Sequence changes to an antibody Fv against a VOC domain-containing protein from Allobranchiibus

The target was a VOC domain-containing protein from Allobranchiibus, whose sequence may be one domain of the full protein: MTQNTEPHAIQGAPSYIELGVEDADRARAFYGALFGWRMNGAAGPGQASTGGLNIGIHDHDPSSLLEVFFTVHDLDSAIAKVAELGGRIVGDIHAESAEFGRWVECDDDQGVRFGLRQPAG
The starting antibody Fv, with residues numbered sequentially along each chain: VH: QVQLQQSGAELVRPGTSVKMSCKAAGYNITYGIIGWIKQRPGHGLEWIGDILLYFSITNYNEKFKVKATLTADTSSVTAYMQLSSLTSEDSAIYYCTRDYYHLLDYWGQGTLVTVSA VL: DIVMTQSPSSLAMSVGQKVTLSCKSSQSLLNSNGRKAYLAWYQQKPGQSPKMLVYFVSYRASGVPDRFIGSGSGTDFTLTISSVQAEDLADYFCQQEKRFTMTFGAGTKLELK

Predicted structure:
């Protein structure tokens, strides 16, 4: 199977999950013990690879408990479409590593929080 | 850090229009959201609406939808608000804010508008 | 629109006293999807712009002293200043957001005796 057939390259597919917690170190300990997750970095916020989707642990937005990021091929077009559909971005558009790409968090038209990401590759 | 610099005070007559500006500096918020807040002397705060700067997509409080027009110039990272058909009810301090996760974490210094016959 | 009612409208206190400010919403701010309420408190000193003190009901903004304590849920929210200081002379406003619409309370003026 080639990289072009990976699930995270499909428009609208879930490709990243964020766990919003109050204490990232406690979450590392909890999910490390529960699932055997191996987190990058030594402490604090970080990311685990589960062989399918990557899971992020962050403590910067305590209003989110669980958030799914969906892949889009053109982030700017997706943001405009979210607004047309009655939703809205809620924060800044971010660029990160070449692997993660550009991303933004949104609320849909009922206030459900989700993310959009445009992978670089 | 985000800094919001607003245009100076305005003394205007009833029935005219006024346009004020809010320039973001110190952090590029080209894709960000700028909100506008009205404060009448001795009164509370009223949310007028907001604008996604890069997309010029607006969201208005229904109370202000006819009174206020929000626009943006992405090249200068500047938001604008025009108030039309001014009355004494429009005399207020108008703030621009950064809307971040539905929180107003940075505020401009305010633009005082005085509508006087 | 959700109406935010603040009480008292004004309050005079001596340095070191505990003060509790009330903010009540006309509708529950409980979020059915498990997210915390978008309830914030702002401080506005005379001649200055508002400054965020507390967000998501109970989280203090960066640089805000420990004496500022937000609490509450549903329709009833409070901001407590555990030991008032002279620099706390200000107006205090609560704010909510739901479905991209924000409303504020009318404010509480805190004065020192």
């Amino acid at each position: 199977m080639t990289q072009n057939t990976e699930p995270h390259a499909i428009q609208g597919a879930p490709s990243y999950i964020e766990l919003g917690v109050e204490d990232a170190d406690r979450a590392r300990a909890f999910y490390g013990a529960l699932f055997g997750w191996r987190m990058n970095g030594a402490a604090g916020p970080g990311q685990a690879s589960t062989g399918g989707l990557n899971i992020g642990i962050h403590d910067h937005d305590p209003s989110s408990l669980l958030e799914v990021f969906f892949t889009v091929h053109d982030l700017d077009s997706a943001i405009a479409k979210v607004a047309e559909l009655g939703g809205r971005i809620v924060g800044d558009i971010h660029a990160e590593s070449a692997e993660f790409g550009r991303w933004v968090e949104c609320d849909d038209d009922q206030g459900v929080r989700f993310g959009l990401r445009q992978p670089a590759g | 850090q985000v800094q919001l610099q607003q245009s100076g005070a305005e003394l205007v007559r009833p029935g005219t229009s006024v346009k004020m500006s809010c320039k973001a500096a110190g952090y590029n918020i080209t894709y960000g959201i700028i909100g506008w807040i009205k404060q009448r002397p001795g009164h509370g705060l009223e949310w007028i609406g907001d604008i996604l700067l890069y997309f010029s997509i607006t969201n208005y409080n229904e109370k202000f939808k006819v009174k206020a027009t929000l626009t943006a110039d992405t090249s200068s990272v500047t938001a604008y608000m025009q108030l039309s058909s001014l009355t004494s009810e429009d005399s207020a301090i108008y703030y621009c804010t950064r809307d971040y996760y539905h929180l107003l974490d940075y505020w401009g210094q305010g633009t005082l508008v005085t509508v006087s016959a | 629109d959700i109406v935010m009612t603040q009480s008292p409208s004004s309050l005079a206190m001596s340095v070191g006293q505990k003060v509790t400010l009330s903010c009540k919403s006309s509708q529950s701010l409980l979020n059915s999807n498990g997210r915390k309420a978008y309830l914030a408190w702002y401080q506005q000193k005379p001649g200055q712009s508002p400054k965020m003190l507390v967000y998501f009901v109970s989280y203090r903004a960066s640089g805000v002293p420990d004496r500022f304590i937000g609490s509450g849920s549903g329709t009833d929210f409070t901001l407590t200043i555990s030991s008032v200081q002279a620099e706390d002379l200000a107006d205090y406003f609560c704010q909510q957001e739901k479905r991209f619409t924000m409303t504020f309370g009318a404010g509480t003026k805190l004065e020192l005796k």

All structures and effects on binding described here were computed; none was measured in a laboratory.

The first candidate combined VH Tyr100→Trp + VL Tyr59→Lys. It was expected to leave affinity about the same, so the starting design remained the running best. In CDR-H3, Tyr100 had rested against target Gly91 and Asp92, whereas Trp100 made only light contact with target Val90 and Asp92. In CDR-L2, Tyr59 had hydrogen-bonded to target Glu22 and packed against target Pro62; Lys59 kept just a slight touch on Pro62. The contacts thinned without a matching predicted loss, which they do not explain.

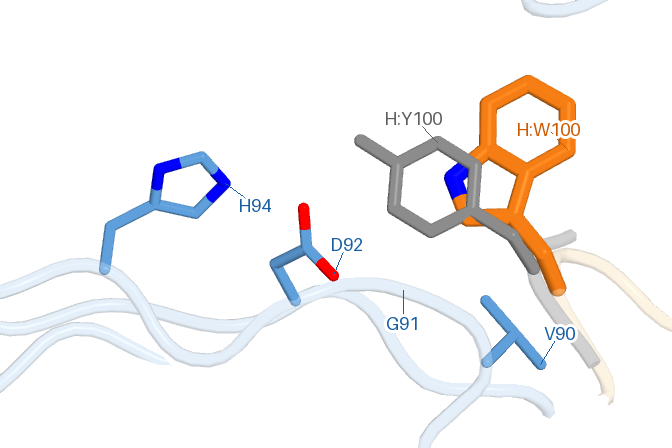
Close-up of VH Tyr100→Trp, with the old side chain in gray, the new one in orange and target residues Val90, Gly91, Asp92 and His94 in blue. Dashes in these pictures mark polar contacts in a single prediction; a bond that most other predictions lack is treated as absent in the text.

Next came VH Leu52→Ser + VH Tyr54→Gln, both in CDR-H2. This candidate was expected to reduce affinity, and neither change was kept. Leu52 had packed against target Arg88 and Ile89, while Tyr54 had only grazed target Asp76. The new complex was not modelled confidently enough for its contacts to be read. A likely reason is that serine, small and polar, could not replace leucine's greasy surface beside Ile89, although the pair was not separated here.

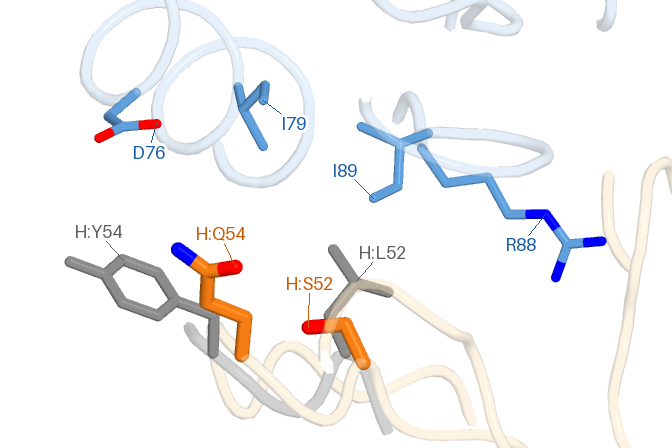
Close-up of VH Leu52→Ser and VH Tyr54→Gln near target residues Asp76, Ile79, Arg88 and Ile89.

The third candidate carried VH Phe55→Tyr + VH Tyr101→Ser. It, too, was expected to reduce affinity, and the running best was unchanged. Phe55, in CDR-H2, had packed on target Asp76 and Ile79. Tyr101, in CDR-H3, had been much more heavily engaged: its backbone paired with that of target Val90, it hydrogen-bonded to target Glu105, and it packed against target Val90, Gly91, Glu105 and Arg113. No reliable arrangement was predicted for the replacements. Serine is far smaller than tyrosine and probably could not fill the same space.

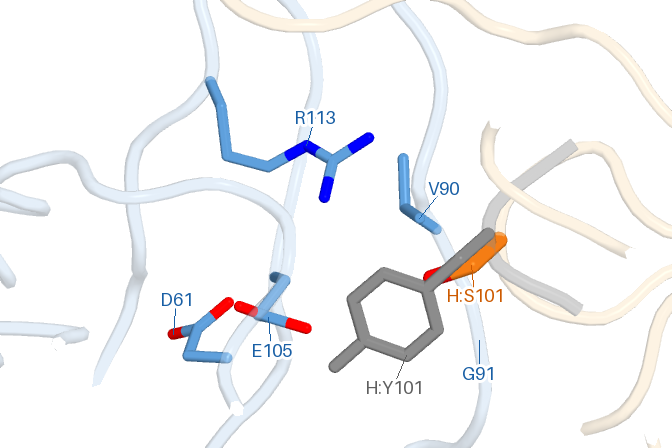
Close-up of VH Tyr101→Ser near target residues Asp61, Val90, Gly91, Glu105 and Arg113.

VH Phe55→Tyr returned in the fourth candidate, now with VH Tyr100→Phe. Affinity was expected to stay about level, and the candidate was not carried forward. Tyr55 kept the contacts with target Asp76 and Ile79, and added a hydrogen bond to Asp76 and packing on target Ile93. Phe100 still packed on target Asp92 but no longer on target Gly91. Elsewhere, VH Ile33 gained contact with target Val90, while VH Tyr101 lost its packing on target Arg113. These modest gains and losses may have offset one another. The result also suggests that Tyr55 alone was not the main problem in the preceding candidate.

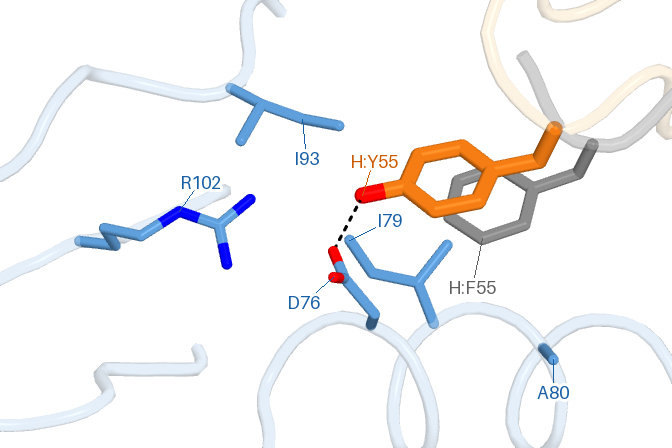
Close-up of VH Phe55→Tyr near target residues Asp76, Ile79, Ala80, Ile93 and Arg102.

In the fifth candidate, VH Leu52→Gly was joined to VH Tyr101→Leu. The combination was expected to reduce affinity, leaving the running best in place. Glycine removed the whole side chain that had packed on target Arg88 and Ile89. Leucine at 101 could offer bulk, but not the side-chain hydrogen bond that tyrosine had made to target Glu105. Either loss could have contributed, and the new contacts were too uncertain to apportion the effect.

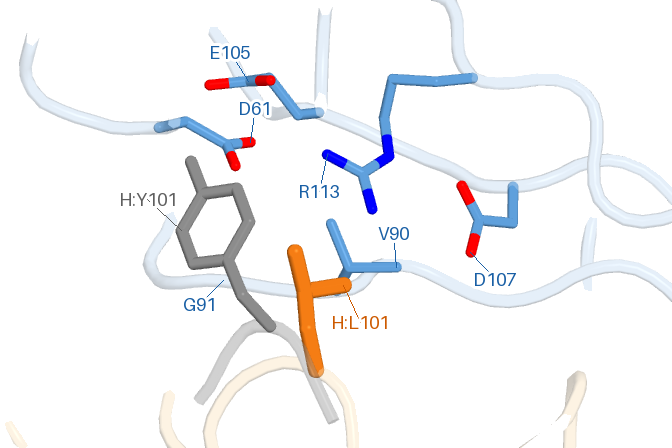
Close-up of VH Tyr101→Leu, laid onto the earlier design's pose, near target residues Asp61, Val90, Gly91, Glu105, Asp107 and Arg113.

The sixth candidate paired VH Ile57→Leu with VL Arg99→Thr. It was expected to reduce affinity, and was set aside. Ile57, in CDR-H2, had packed on target Ala83, and Arg99, in CDR-L3, had hydrogen-bonded to the backbone of target Asp109. Threonine is shorter and uncharged, so it may not have reached that backbone; the leucine change was milder, keeping a hydrophobic side chain of the same size. Without a confident complex, however, the loss could not be assigned to either position.

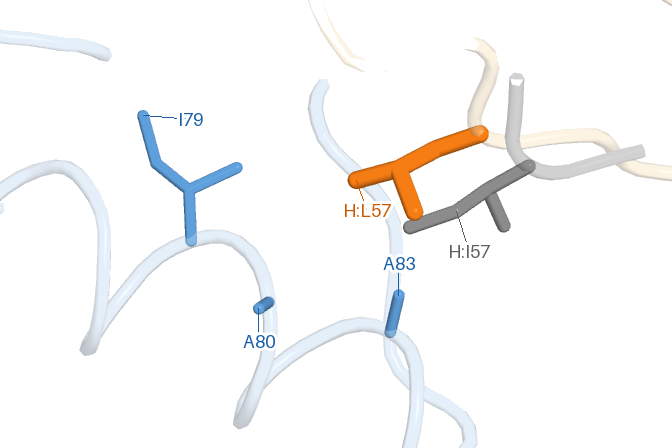
Close-up of VH Ile57→Leu near target residues Ile79, Ala80 and Ala83.

VH Leu52→Asp + VL Arg35→Tyr followed. Affinity was again expected to fall, and neither change was retained. Leu52 had provided its packing on target Arg88 and Ile89. Arg35, in CDR-L1, had packed on target Ser63 but lay near the like charge of target Arg113. Removing that arginine might have seemed harmless, yet the pair scored no gain in predicted binding. Aspartate could in principle attract Arg88, but its charge would suit Ile89 poorly, which may explain part of the loss.

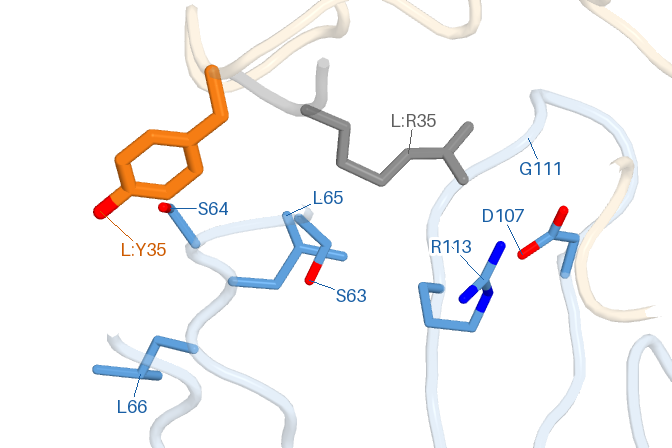
Close-up of VL Arg35→Tyr near target residues Ser63, Ser64, Leu65, Leu66, Asp107, Gly111 and Arg113.

The eighth candidate contained VH Tyr54→Gln + VH Tyr101→Arg. It was expected to leave affinity roughly unchanged, so the running best stood. Gln54 lightly touched target Ile93 and Arg102 instead of target Asp76. Arg101 retained the backbone pairing with target Val90 and formed a salt bridge with target Glu105, but it lay close to the like-charged target Arg113 and gave up tyrosine's packing. Around it, VH Tyr31 gained backbone pairing with Ile93, VH Ile33 packed on Val90, and the backbone of VL Phe100 hydrogen-bonded to target Arg88. Attraction to Glu105 may have been balanced by repulsion from Arg113.

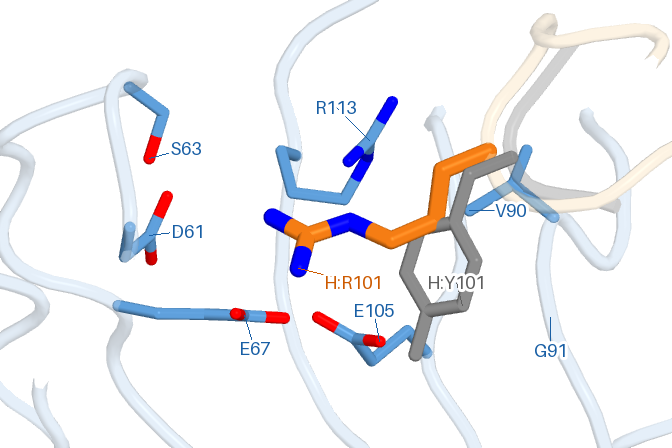
Close-up of VH Tyr101→Arg near target residues Asp61, Ser63, Glu67, Val90, Gly91, Glu105 and Arg113.

Two neighbours in CDR-H3 changed together in the next candidate, VH Tyr100→Phe + VH Tyr101→Leu. This was expected to reduce affinity, and the running best did not move. Phe100 had already appeared in a candidate that held level, so Leu101 was the likelier source of the loss. Leucine cannot make the side-chain hydrogen bond by which Tyr101 had engaged target Glu105. The new complex itself gave no dependable contacts.

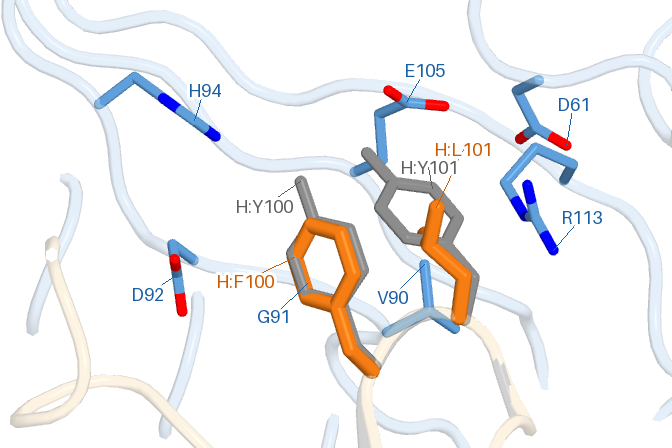
Close-up of VH Tyr100→Phe and VH Tyr101→Leu, laid onto the earlier design's pose, near target residues Asp61, Val90, Gly91, Asp92, His94, Glu105 and Arg113.

The tenth candidate joined VH Tyr101→His + VH His102→Tyr. It was expected to enhance affinity and became the running best. His101 preserved the backbone pairing with target Val90 and the hydrogen bond to target Glu105, and added one to target Arg113, though it packed on less of the surface. Tyr102 kept the hydrogen bond to target Asp107 that His102 had made, and also packed on Val90. VH Tyr31 gained backbone pairing with target Ile93, VH Leu52 reached Ile93, and VH Ile33 moved from target Ile89 to Val90. Tyrosine's larger aromatic surface at 102 probably helped, but the two changes were not tested apart.

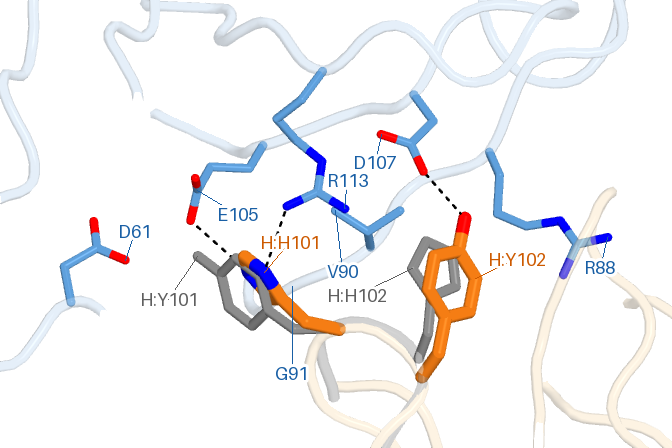
Close-up of VH Tyr101→His and VH His102→Tyr near target residues Asp61, Arg88, Val90, Gly91, Glu105, Asp107 and Arg113.

Built on that design, VH Tyr31→Asn + VH Tyr102→Val was expected to reduce affinity greatly. The running best was therefore kept. Tyr31, in CDR-H1, had packed on target Ile93 as well as pairing with its backbone. Tyr102 had combined packing on target Val90 with a hydrogen bond to target Asp107. Asparagine offers little surface for Ile93, and valine cannot form the side-chain hydrogen bond to Asp107. Both losses plausibly mattered, but no confident complex was available to separate them.

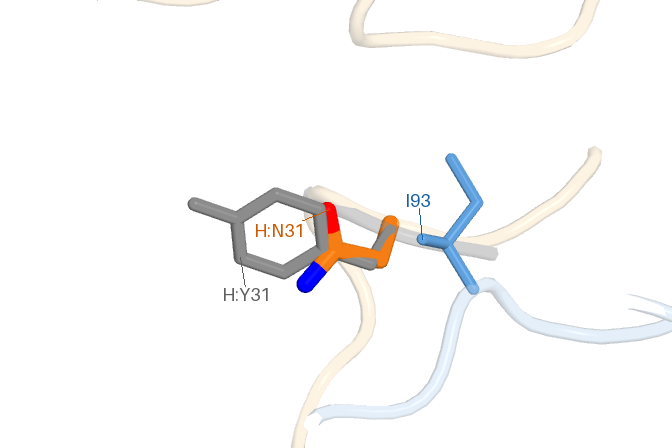
Close-up of VH Tyr31→Asn near target residue Ile93.

The twelfth candidate altered CDR-L1 through VL Lys36→Asn + VL Tyr38→Asp. Affinity was expected to remain about the same, and the changes were not adopted. Asn36 only brushed target Pro62, on which Lys36 had packed, and Asp38 found no steady partner in place of Tyr38's hydrogen bond to target Arg113. VH Asp99 gained a salt bridge with target Arg88, while VL Arg35 lost one with target Asp107. Contacts from VH Tyr27 to target Asp92 and from VH Asn59 to Arg88 also disappeared. The new salt bridge may have compensated for some of these losses.

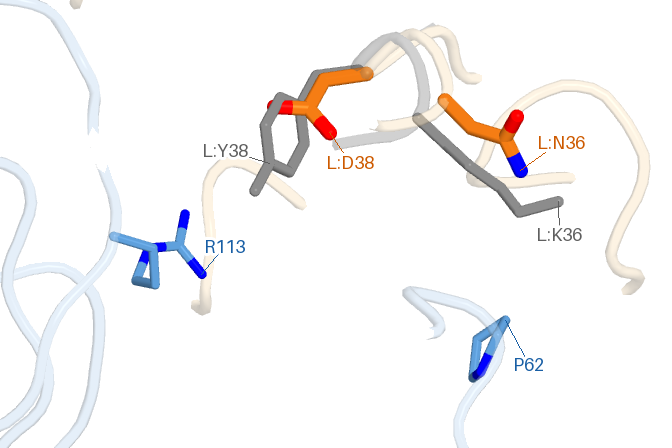
Close-up of VL Lys36→Asn and VL Tyr38→Asp near target residues Pro62 and Arg113.

VH Gly32→Lys + VH Phe55→Leu came next. The candidate was expected to enhance affinity, and both changes were carried forward. Gly32, in CDR-H1, had scarcely met target Asp92; Lys32 formed a salt bridge with it. Leu55 still packed on target Asp76 and Ile79, but not on Ile93 as Phe55 had. VH Tyr54 gained a hydrogen bond to Asp76, VH Tyr31 reached target Ala95 and VH Ile33 regained Ile89, whereas VH Tyr27 lost Asp92 and VH Ile57 lost Ala83. The opposite charges of Lys32 and Asp92 offer the plainest explanation.

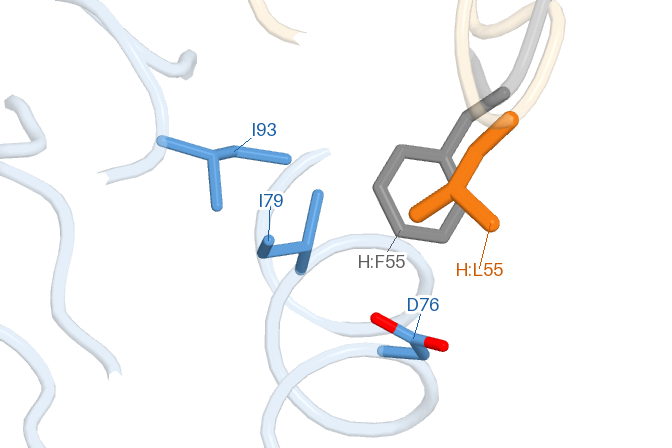
Close-up of VH Phe55→Leu near target residues Asp76, Ile79 and Ile93.

The following candidate made VH Asp99→Glu + VL Ala37→Ser. It was expected to enhance affinity and replaced the running best. In CDR-H3, Glu99 maintained the salt bridge that Asp99 had formed with target Arg88. In CDR-L1, neither Ala37 nor Ser37 had a steady contact with the target. Glutamate preserved the negative charge, but the contacts do not show why the pair improved the prediction.

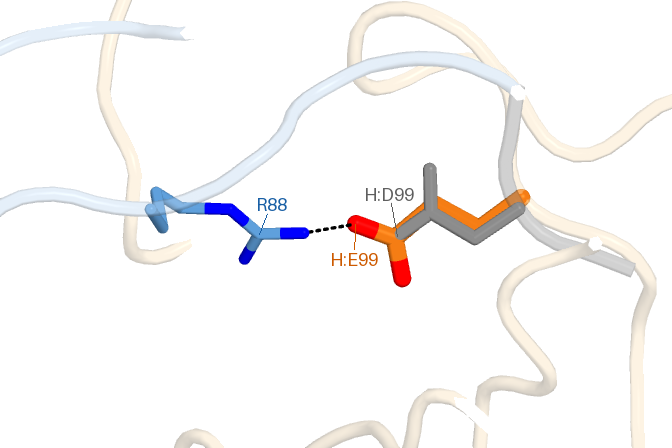
Close-up of VH Asp99→Glu near target residue Arg88.

VH Tyr100→Asp + VL Lys36→Asn was then tried. It was expected to enhance affinity, and the new pair joined the running best. The contacts alone would not have suggested this: Asp100 lost Tyr100's packing on target Gly91 and Asp92 and sat near the like charge of Asp92. Asn36 lost Lys36's salt bridge with target Glu22, retaining light contacts with target Pro62, Ser63 and Ser64. VH Ile33 gained packing on Gly91, and VL Asn33 switched its hydrogen bond from the backbone of Ser64 to that of Ser63. VH His101 lost its hydrogen bond to target Arg113. The improvement remains unexplained.

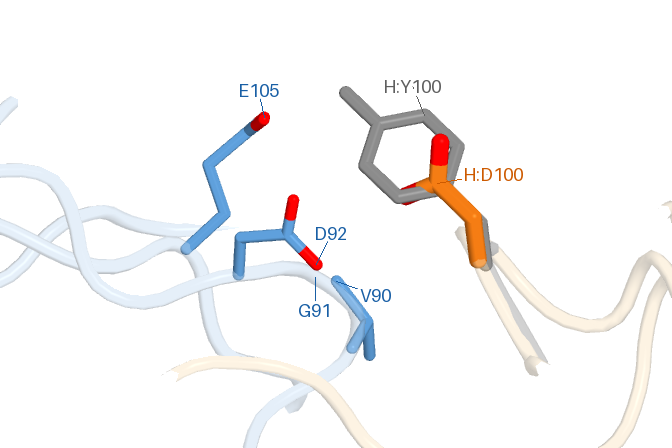
Close-up of VH Tyr100→Asp near target residues Val90, Gly91, Asp92 and Glu105.

Another candidate brought together VH Asp50→Lys + VL Phe56→Tyr. It was expected to reduce affinity, and the running best was retained. Asp50, in CDR-H2, had formed a salt bridge with target Arg88; Lys50 only skimmed Arg88 and Ile89. VH Glu99 also lost its salt bridge with Arg88. In CDR-L2, Tyr56 still packed on target Pro62 but no longer on Ser63. New contacts included VH Tyr31 with Ala95, VL Tyr38 with Arg113 and VL Phe100 with Asp107, while VH Leu52 lost Ile89 and VH Ile57 lost Ile79. Placing a positive lysine beside the positive Arg88 was probably unfavorable.

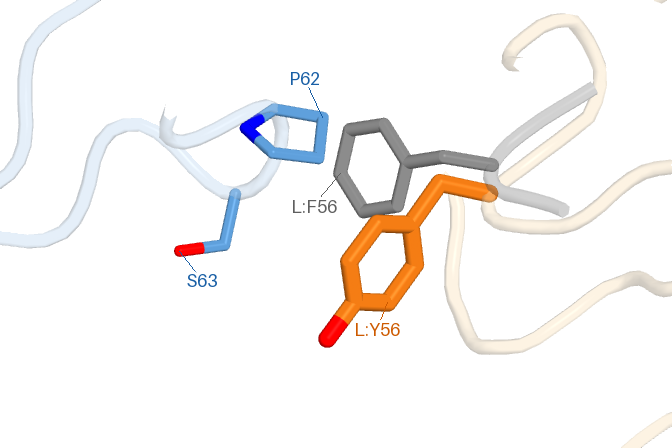
Close-up of VL Phe56→Tyr near target residues Pro62 and Ser63.

The overall best was the candidate with VH Tyr100→Asp + VL Lys36→Asn, which also carried the changes retained earlier. It was expected to bind with much higher affinity than the starting design.

Sequence of the overall best design: VH: QVQLQQSGAELVRPGTSVKMSCKAAGYNITYKIIGWIKQRPGHGLEWIGDILLYLSITNYNEKFKVKATLTADTSSVTAYMQLSSLTSEDSAIYYCTREDHYLLDYWGQGTLVTVSA VL: DIVMTQSPSSLAMSVGQKVTLSCKSSQSLLNSNGRNSYLAWYQQKPGQSPKMLVYFVSYRASGVPDRFIGSGSGTDFTLTISSVQAEDLADYFCQQEKRFTMTFGAGTKLELK

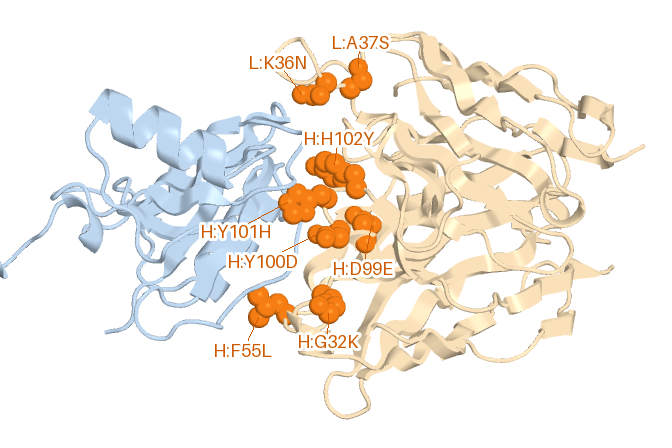
The whole final complex, with the target in pale blue, the binder in pale orange and the side chains that differ from the start as orange spheres.

Taken together, the predictions favored a VH-centred interface matched to the target's alternating greasy and charged features. Around target Ile89, Val90 and Ile93, they favored hydrophobic or aromatic side chains at VH Tyr31, Ile33, Leu52 and Tyr102. Serine, glycine and aspartate at 52 all appeared in weaker predicted binders, though never alone. At VH 55, phenylalanine, tyrosine and leucine could all pack near target Asp76 and Ile79.

Charge needed to be matched locally. Target Arg88 suited acidic residues at VH 50 and 99, and a lysine at 50 was best avoided. Target Asp92 suited Lys32, yet Asp100 was tolerated nearby, so its neighbourhood did not follow a simple charge rule. At VH 101, the predictions favored a side chain able to engage target Glu105, such as histidine or tyrosine; leucine and serine accompanied losses. At VH 102, tyrosine could both pack on Val90 and hydrogen-bond to target Asp107, whereas valine could not.

VL played a supporting part, with Phe56 and Tyr59 resting on target Pro62 and Asn31 and Asn33 reaching the backbone of Ser63. Lys36 seemed dispensable, since neither pair containing Asn36 was predicted to weaken binding. Because every candidate changed two residues, these lessons remain tentative wherever the partners were not separated.